# Nanobody contacts with a phage gp6-like head-tail connector protein

Target, from Staphylococcus pseudintermedius: MLTLELEDVKNRLRIDHDFDDAEIKGLIQASEQEIQGAVSGYKKADAFYEDNALYRLAVVNQVGHHYESRATTSQFVKHDVAPSSLALIQSLRGAYALWKSDASNTE

Starting nanobody, numbered sequentially along the chain: QVQLQESGGGLVQPGGSLRLSCAASGFTFSSATLRWYRQAPGEEREFVAFILPGTNITNYADSVKGRFTISRDNGKNTLYLQMNSLKPEDTAVYFCVASRPGYGDSWGQGTQVTVSS

Structure prediction before any mutation:
């Protein structure tokens, strides 16, 4: 399974400092667990997620969501982030159902 | 009024254990991302661990993984950090941090942990 690179995530979220790097790495891992739990549950689906651009976008969006809750003021507009995680999750669920229905992908 | 109060710090020998507690009030505890940070003298604050709301997914800094365990008790509005196999480099002030959607971070005052012979 492809791991999102820290610097790519930081660039997407417009983070230009290194102060939060350890936490952002943790948020990437946690967000992967959240997205995969919502899409495929407890089933092994590493091949579905590998090289999956929609999955990568969903994870980045979720990292941004968690990271923005750390903003120093609660009244400011959130960073520009890709479409909502819910919409991405629904699209991934549809794609996963089709992928899973292919006999070569079962097991 | 958001309040976070850490406790459980102290002096401990290398290899020892401590359990930190953070009592929280003034916000919906169960909906917050909860974190521990630490700061050694002359150093910047360092991420230790977080626990996400709902799913309770946890993550740890590499330097503490396998030795520290973060947990939460929503019934008591309390965040915990169990620290085992403590090392001198774990010496720091440990901060409880609560992050609420749309409200940013709220920080406690910190509790001192000293690991020394």
């Amino acid at each position: 399974m492809l791991t999102l690179e820290l610097e790519d995530v930081k660039n997407r979220l417009r983070i230009d400092h290194d102060f939060d790097d350890a936490e952002i790495k943790g948020l990437i891992q946690a967000s992967e667990q959240e997205i995969q739990g919502a899409v495929s549950g407890y089933k092994k689906a590493d091949a579905f997620y590998e090289d999956n651009a929609l999955y990568r976008l969903a994870v980045v969006n979720q990292v941004g969501h968690h990271y923005e809750s750390r903003a120093t003021t609660s009244q400011f507009v959130k960073h520009d982030v890709a479409p909502s995680s819910l919409a991405l999750i629904q699209s991934l669920r549809g794609a996963y159902a089709l992928w899973k229905s292919d006999a070569s992908n079962t097991e | 009024q958001v309040q976070l109060q850490e406790s459980g710090g102290g002096l401990v020998q290398p290899g020892g254990s401590l359990r930190l507690s953070c009592a929280a009030s003034g916000f919906t505890f169960s909906s917050a991302t909860l974190r521990w940070y630490r700061q050694a003298p002359g150093e910047e604050r360092e991420f230790v661990a977080f626990i996400l709301p709902g799913t309770n997914i946890t993550n740890y800094a590499d330097s503490v993984k396998g030795r520290f365990t973060i947990s939460r008790d929503n019934g008591k509005n309390t965040l915990y950090l169990q620290m085992n196999s403590l090392k001198p480099e774990d010496t720091a002030v440990y901060f409880c941090v609560a992050s609420r959607p749309g409200y940013g971070d709220s920080w406690g005052q910190g509790t001192q942990v000293t690991v020394s012979s």

All structures are computed, and the binding outcomes are read from their interfaces rather than measured.

## Around target E23 and R70

In round 1, the T33M+I57P+S99R variant is predicted to bind less strongly than the parent sequence. Originally, binder I57 rests against target A30, Q33 and E34, S99 grazes S69 and R70, and T33 has no stable partner. The variant cannot be placed reliably, leaving the cause unresolved.

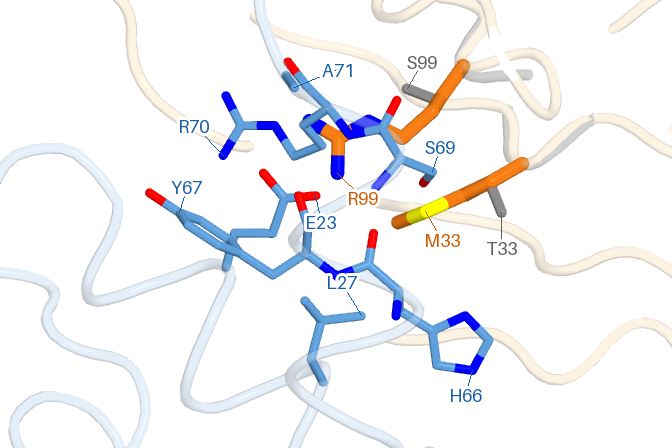
S99R and T33M overlaid on the parent pose near target E23, L27, H66 and R70, with old side chains gray, new ones orange and target residues blue. Throughout, dashed lines are the polar contacts of just the one model drawn; the description keeps to bonds found in a majority of the models.

Round 2 tests S99R alone, and predicted binding matches that of the parent sequence. Unlike the short serine, arginine forms a salt bridge with target E23 and hydrogen bonds to the H66 and Y67 backbone. However, target R70 loses its packing with binder R35 and its salt bridge with D105, which may offset the gain.

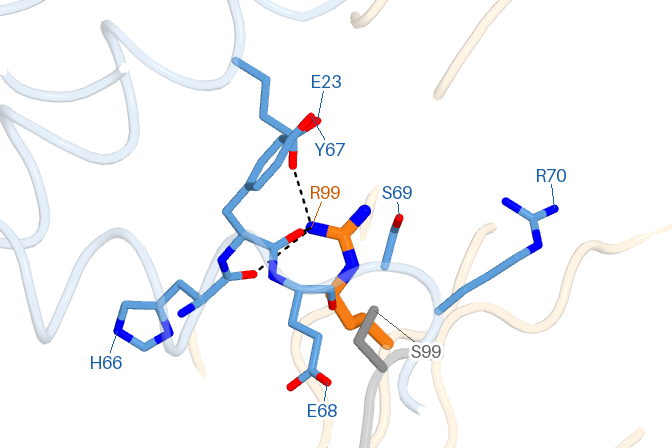
S99R with target E23, H66, Y67, S69 and R70.

Adding R35K in round 3 should make binding tighter. This CDR1 lysine preserves the salt bridge to target E23 and stops pressing against R70, although the like charges remain close. Binder D105 gains a backbone hydrogen bond with R70. The slimmer cation plausibly fits this mixed-charge site better, and R35K joins the parent sequence.

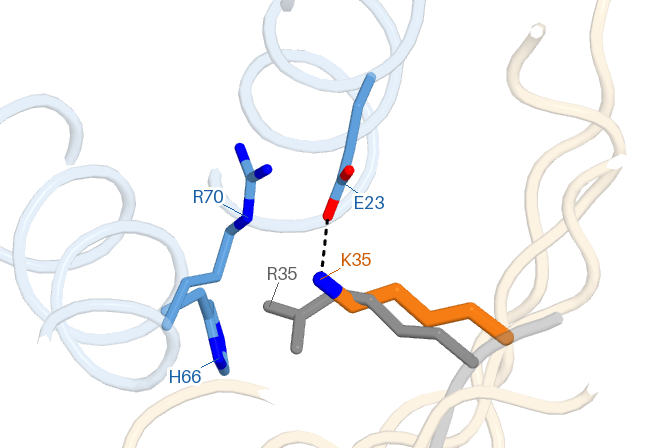
R35K with target E23, H66 and R70.

With G102D+D105E in round 4, predicted binding holds steady. Binder position 102 gives up a faint contact with target K78. The longer E105 retains the salt bridge to target R70 but brings negative charge near E23, and binder G104 loses its backbone bond to S69. Neither mutation is kept.

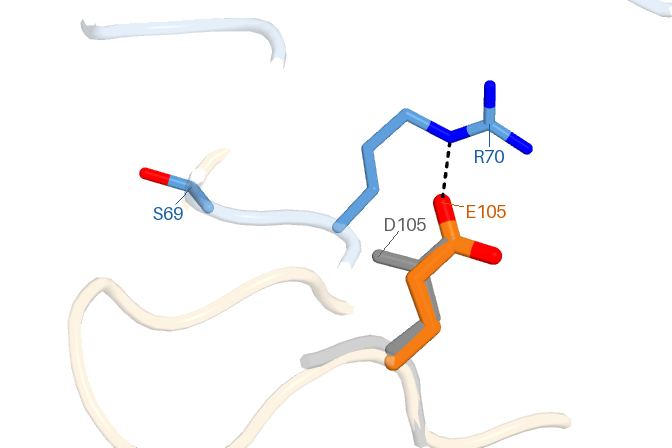
D105E with target S69 and R70.

With N59G+S99R+G104P introduced in round 5, computed affinity rises. In CDR3, R99 packs against target H66 and S69 and hydrogen-bonds to the H66 backbone. P104, lacking an amide hydrogen, forms no backbone bond to S69, and G59 in CDR2 surrenders asparagine's contacts with target G26 and Q29. Binder K35 is no longer close to target R70, so reduced repulsion may contribute. All three mutations are carried forward, with their individual effects unknown.

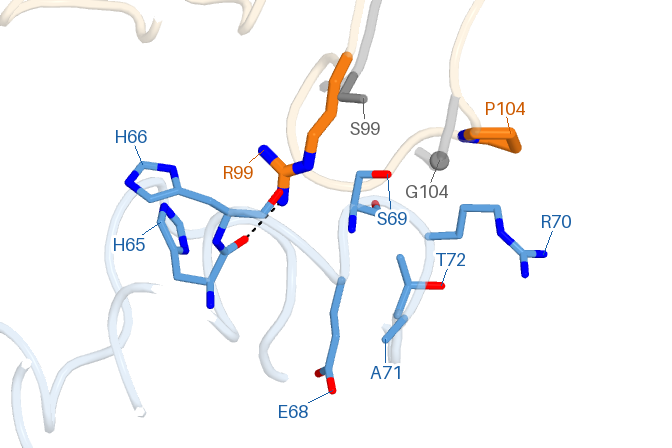
S99R and G104P with target H66, S69, R70 and neighbors.

## The helical face from target G26 to E34

In round 6, the L52Y+G102S variant is expected to bind far less strongly than the parent sequence. Beforehand, binder L52 lies against target H66 and G102 skims S69. No dependable pose emerges to show whether the larger ring or the lost glycine flexibility matters.

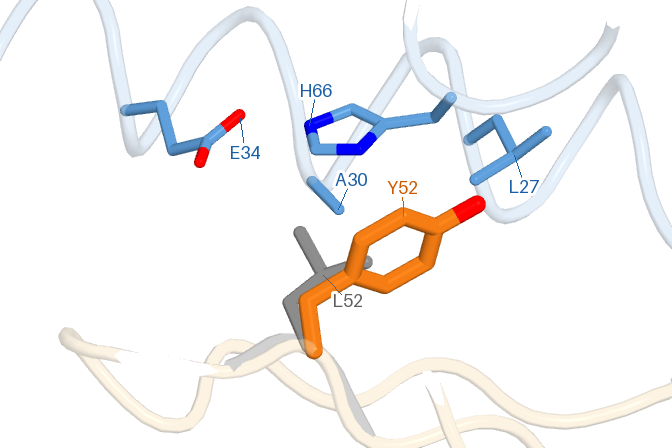
L52Y overlaid on the parent pose near target L27, A30, E34 and H66.

Round 7 combines F50L+L52Y+I57P in CDR2, and the modelled binder holds the target more tightly. Y52 extends leucine's H66 contact across target L27, A30, S31 and E34, and hydrogen-bonds to S31 and the L27 backbone. L50 covers target G26 and L27 but releases A30, while P57 keeps isoleucine's partners. Binder T58 and Y60 gain backbone hydrogen bonds to target Q33 and Q29, respectively.

All three mutations enter the parent sequence. The contrast with round 6 suggests that the tyrosine needs these neighbors, perhaps for room, or that G102S causes the earlier loss.

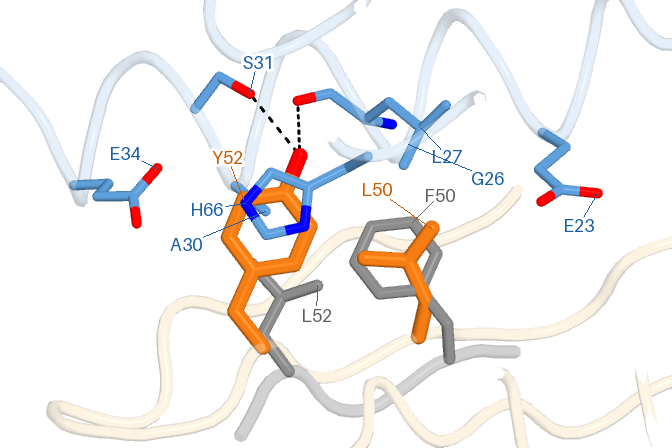
L52Y and F50L with target G26, L27, A30, S31, E34 and H66.

Adding T28N+S31A+G102L in round 8 should make binding much weaker. Binder T28 and S31 in CDR1 have no persistent target contacts, and G102 only brushes target T72. The variant's placement is uncertain, and these sparse contacts do not explain the loss. The parent sequence stands.

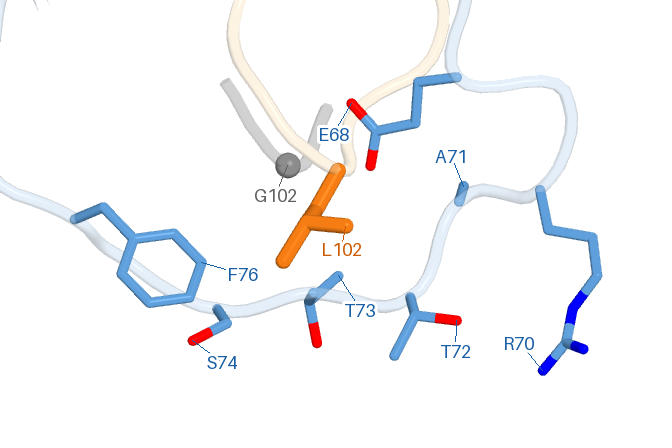
G102L overlaid on the parent pose near target R70, A71, T72 and F76.

With the reversions Y52L+G59N+R99S in round 9, predicted binding weakens sharply. They remove the tyrosine that spans target L27 to E34 and the arginine that bonds to the H66 and Y67 backbone, while restoring a side chain near Q29. Losing both anchors is a plausible cause, though the model offers no trustworthy pose. The reversions are discarded.

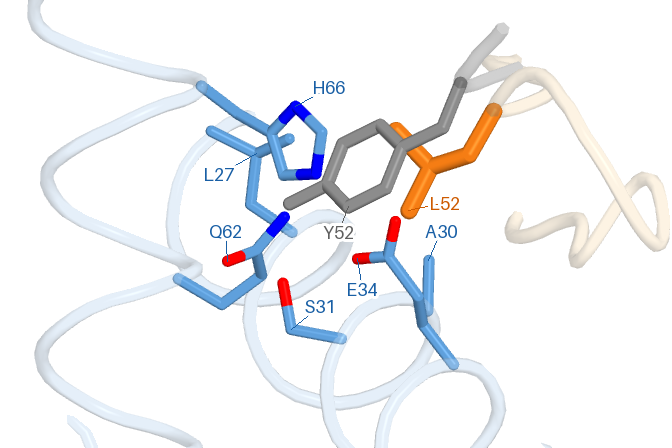
Y52L with target L27, A30, S31, E34 and H66.

## The rim and core of the interface

With S30L+S31L+G102P introduced in round 10, computed affinity falls steeply. Neither binder serine engages the target consistently, G102 lies only lightly against target T72, and the variant has no well-defined pose. Every replacement of G102 so far has been neutral or unfavorable, possibly reflecting a need for loop flexibility, but none is tested alone. The parent sequence is unchanged.

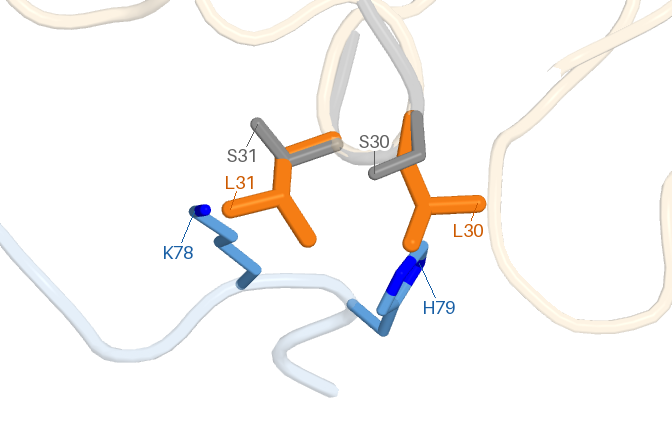
S31L and S30L overlaid on the parent pose near target K78 and H79.

In round 11, the Y52S+G54L+Y103F variant is predicted to bind much less strongly than the parent sequence. Binder S52 loses the tyrosine's hydrogen bonds and only grazes target A30, E34 and H66. At previously unengaged positions, L54 meets target D80 and F103 brushes S69. These peripheral contacts apparently cannot replace the ring, since serine has a hydroxyl but little reach or packing surface. The variant is dropped.

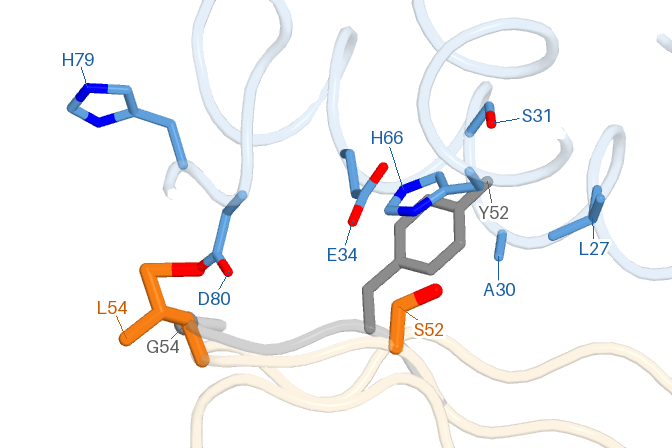
Y52S and G54L with target L27, S31, E34, H66 and D80.

Round 12 tests K35G+G54M+G59F, and predicted binding is far looser. K35G deletes a salt bridge to target E23, G59F puts a bulky ring where glycine skims target G26, Q29 and A30, and G54M alters a position without stable contacts. Lost charge pairing or crowding could be responsible, but the pose is too uncertain to tell. None is retained.

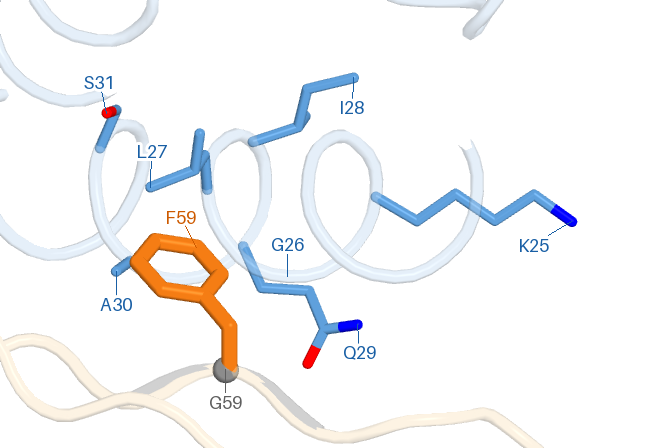
G59F overlaid on the parent pose near target G26, Q29 and A30.

## Target residues H65 to K78

Adding T33M+P101R in round 13 should make binding tighter. Binder M33 trades threonine's hydrogen bond to target H66 for nonpolar packing against L27. Where P101 has no lasting contact, R101 lies along target H65, V77 and K78, hydrogen-bonding to the H65 side chain and the backbone of H65 and V77. Arginine's length and multiple donors appear well suited to this site. Both mutations join the parent sequence, and the gain belongs to the pair.

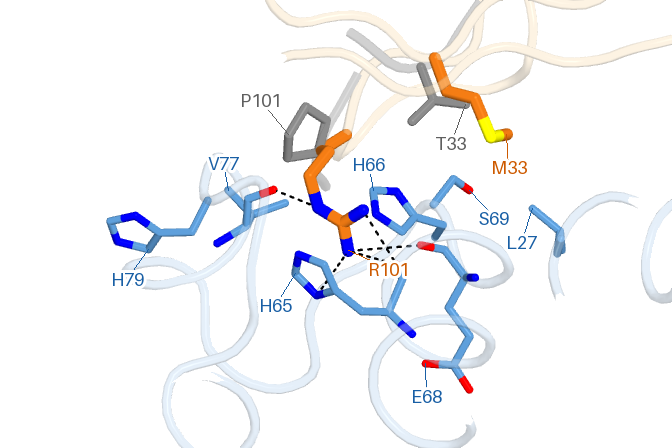
P101R and T33M with target L27, H65, H66 and V77.

With L50T+Y52N+R101H in round 14, predicted binding weakens greatly. Smaller polar residues replace the binder's leucine and tyrosine over target L27, and histidine lacks arginine's reach toward H65 and V77. Both patches probably suffer, although no credible pose is available to confirm this. The parent sequence stays.

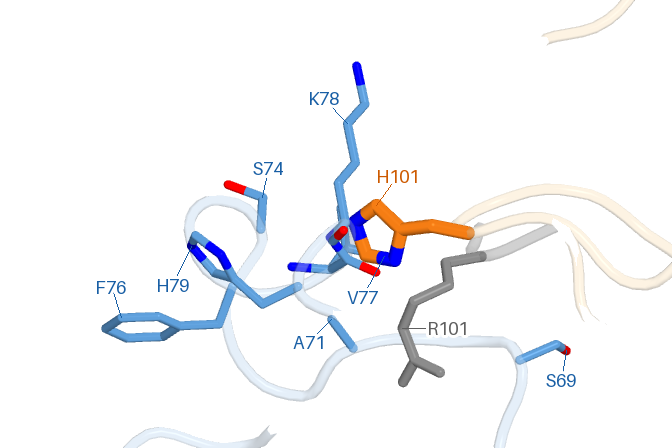
R101H overlaid on the parent pose near target F76, V77, K78 and H79.

With T58D+G59N+R101F introduced in round 15, computed affinity drops markedly. In the parent sequence, binder T58 bonds through its backbone to target A30 and Q33, and G59 sits lightly against the same helix. Phenylalanine cannot supply R101's hydrogen bonds to target H65 and V77, but without a reliable pose the CDR2 mutations remain suspects too. All three are set aside.

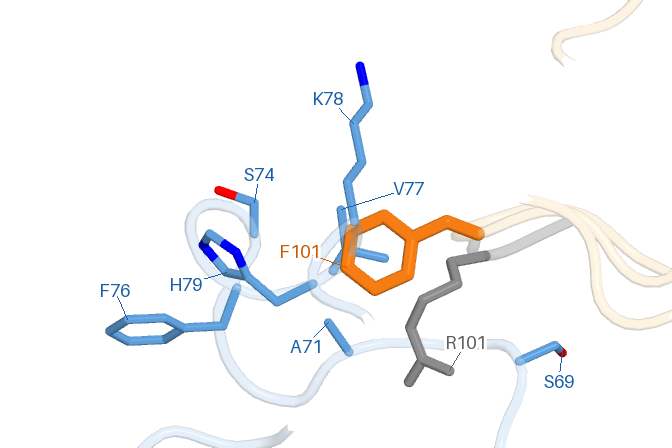
R101F overlaid on the parent pose near target F76, V77, K78 and H79.

In round 16, the K35A+R99N variant is expected to bind far less strongly than the parent sequence. Both binder salt bridges to target E23 disappear and the pose shifts. A35 has no stable contact, while N99 bonds to target S69 instead of the H66 and Y67 backbone. Positive charge at E23 therefore appears important, and the variant is not kept.

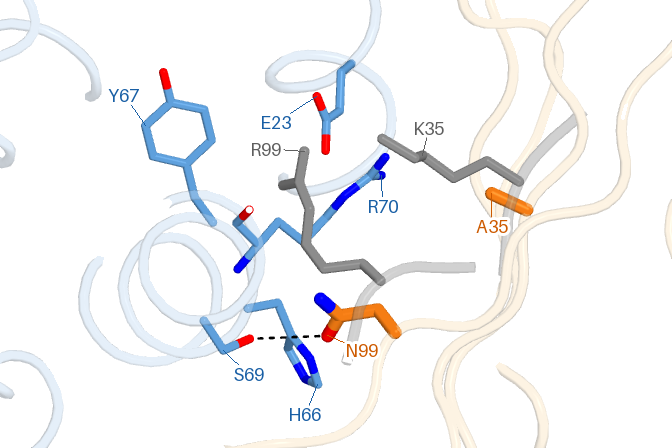
R99N and K35A with target E23, H66, Y67 and S69.

## What the predictions favor

The best design comes from round 13 and carries T33M+R35K+F50L+L52Y+I57P+N59G+S99R+P101R+G104P. It has a confidently modelled interface and is predicted to bind far better than the starting nanobody.

Final sequence: QVQLQESGGGLVQPGGSLRLSCAASGFTFSSAMLKWYRQAPGEEREFVALIYPGTNPTGYADSVKGRFTISRDNGKNTLYLQMNSLKPEDTAVYFCVARRRGYPDSWGQGTQVTVSS

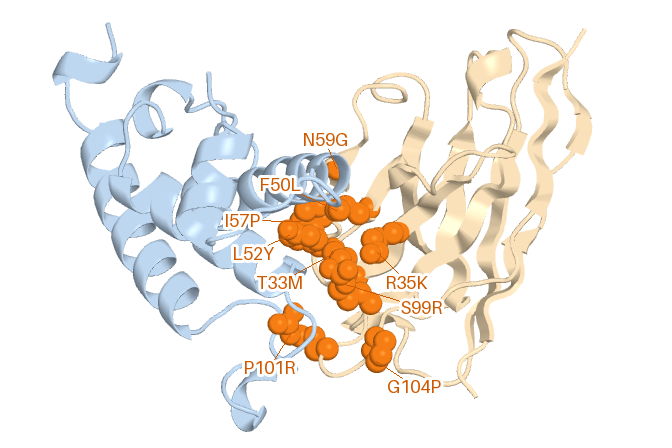
The final complex, with the target pale blue, the binder pale orange and side chains that differ from the start as orange spheres.

The predictions favor positive charge around target E23, supplied by binder K35 and R99 and supported by a hydrogen bond from framework Y37. Lysine is preferred to arginine at 35, the only gain traced to a single mutation. Long hydrogen-bond donors at binder positions 99 and 101 suit the target backbone at H65 to Y67 and V77.

On the target's G26 to E34 helix, the models favor a tyrosine at binder position 52 that both packs and hydrogen-bonds, surrounded by nonpolar M33, F47, L50 and P57. Binder T58 and Y60 add backbone bonds, and D62 pairs with target K25.

The predictions argue against shortening the side chains at binder positions 35, 52, 99 and 101, or relying on rim contacts to replace them. Glycine is the cautious choice at 59 and 102, although that evidence comes entirely from combined mutations.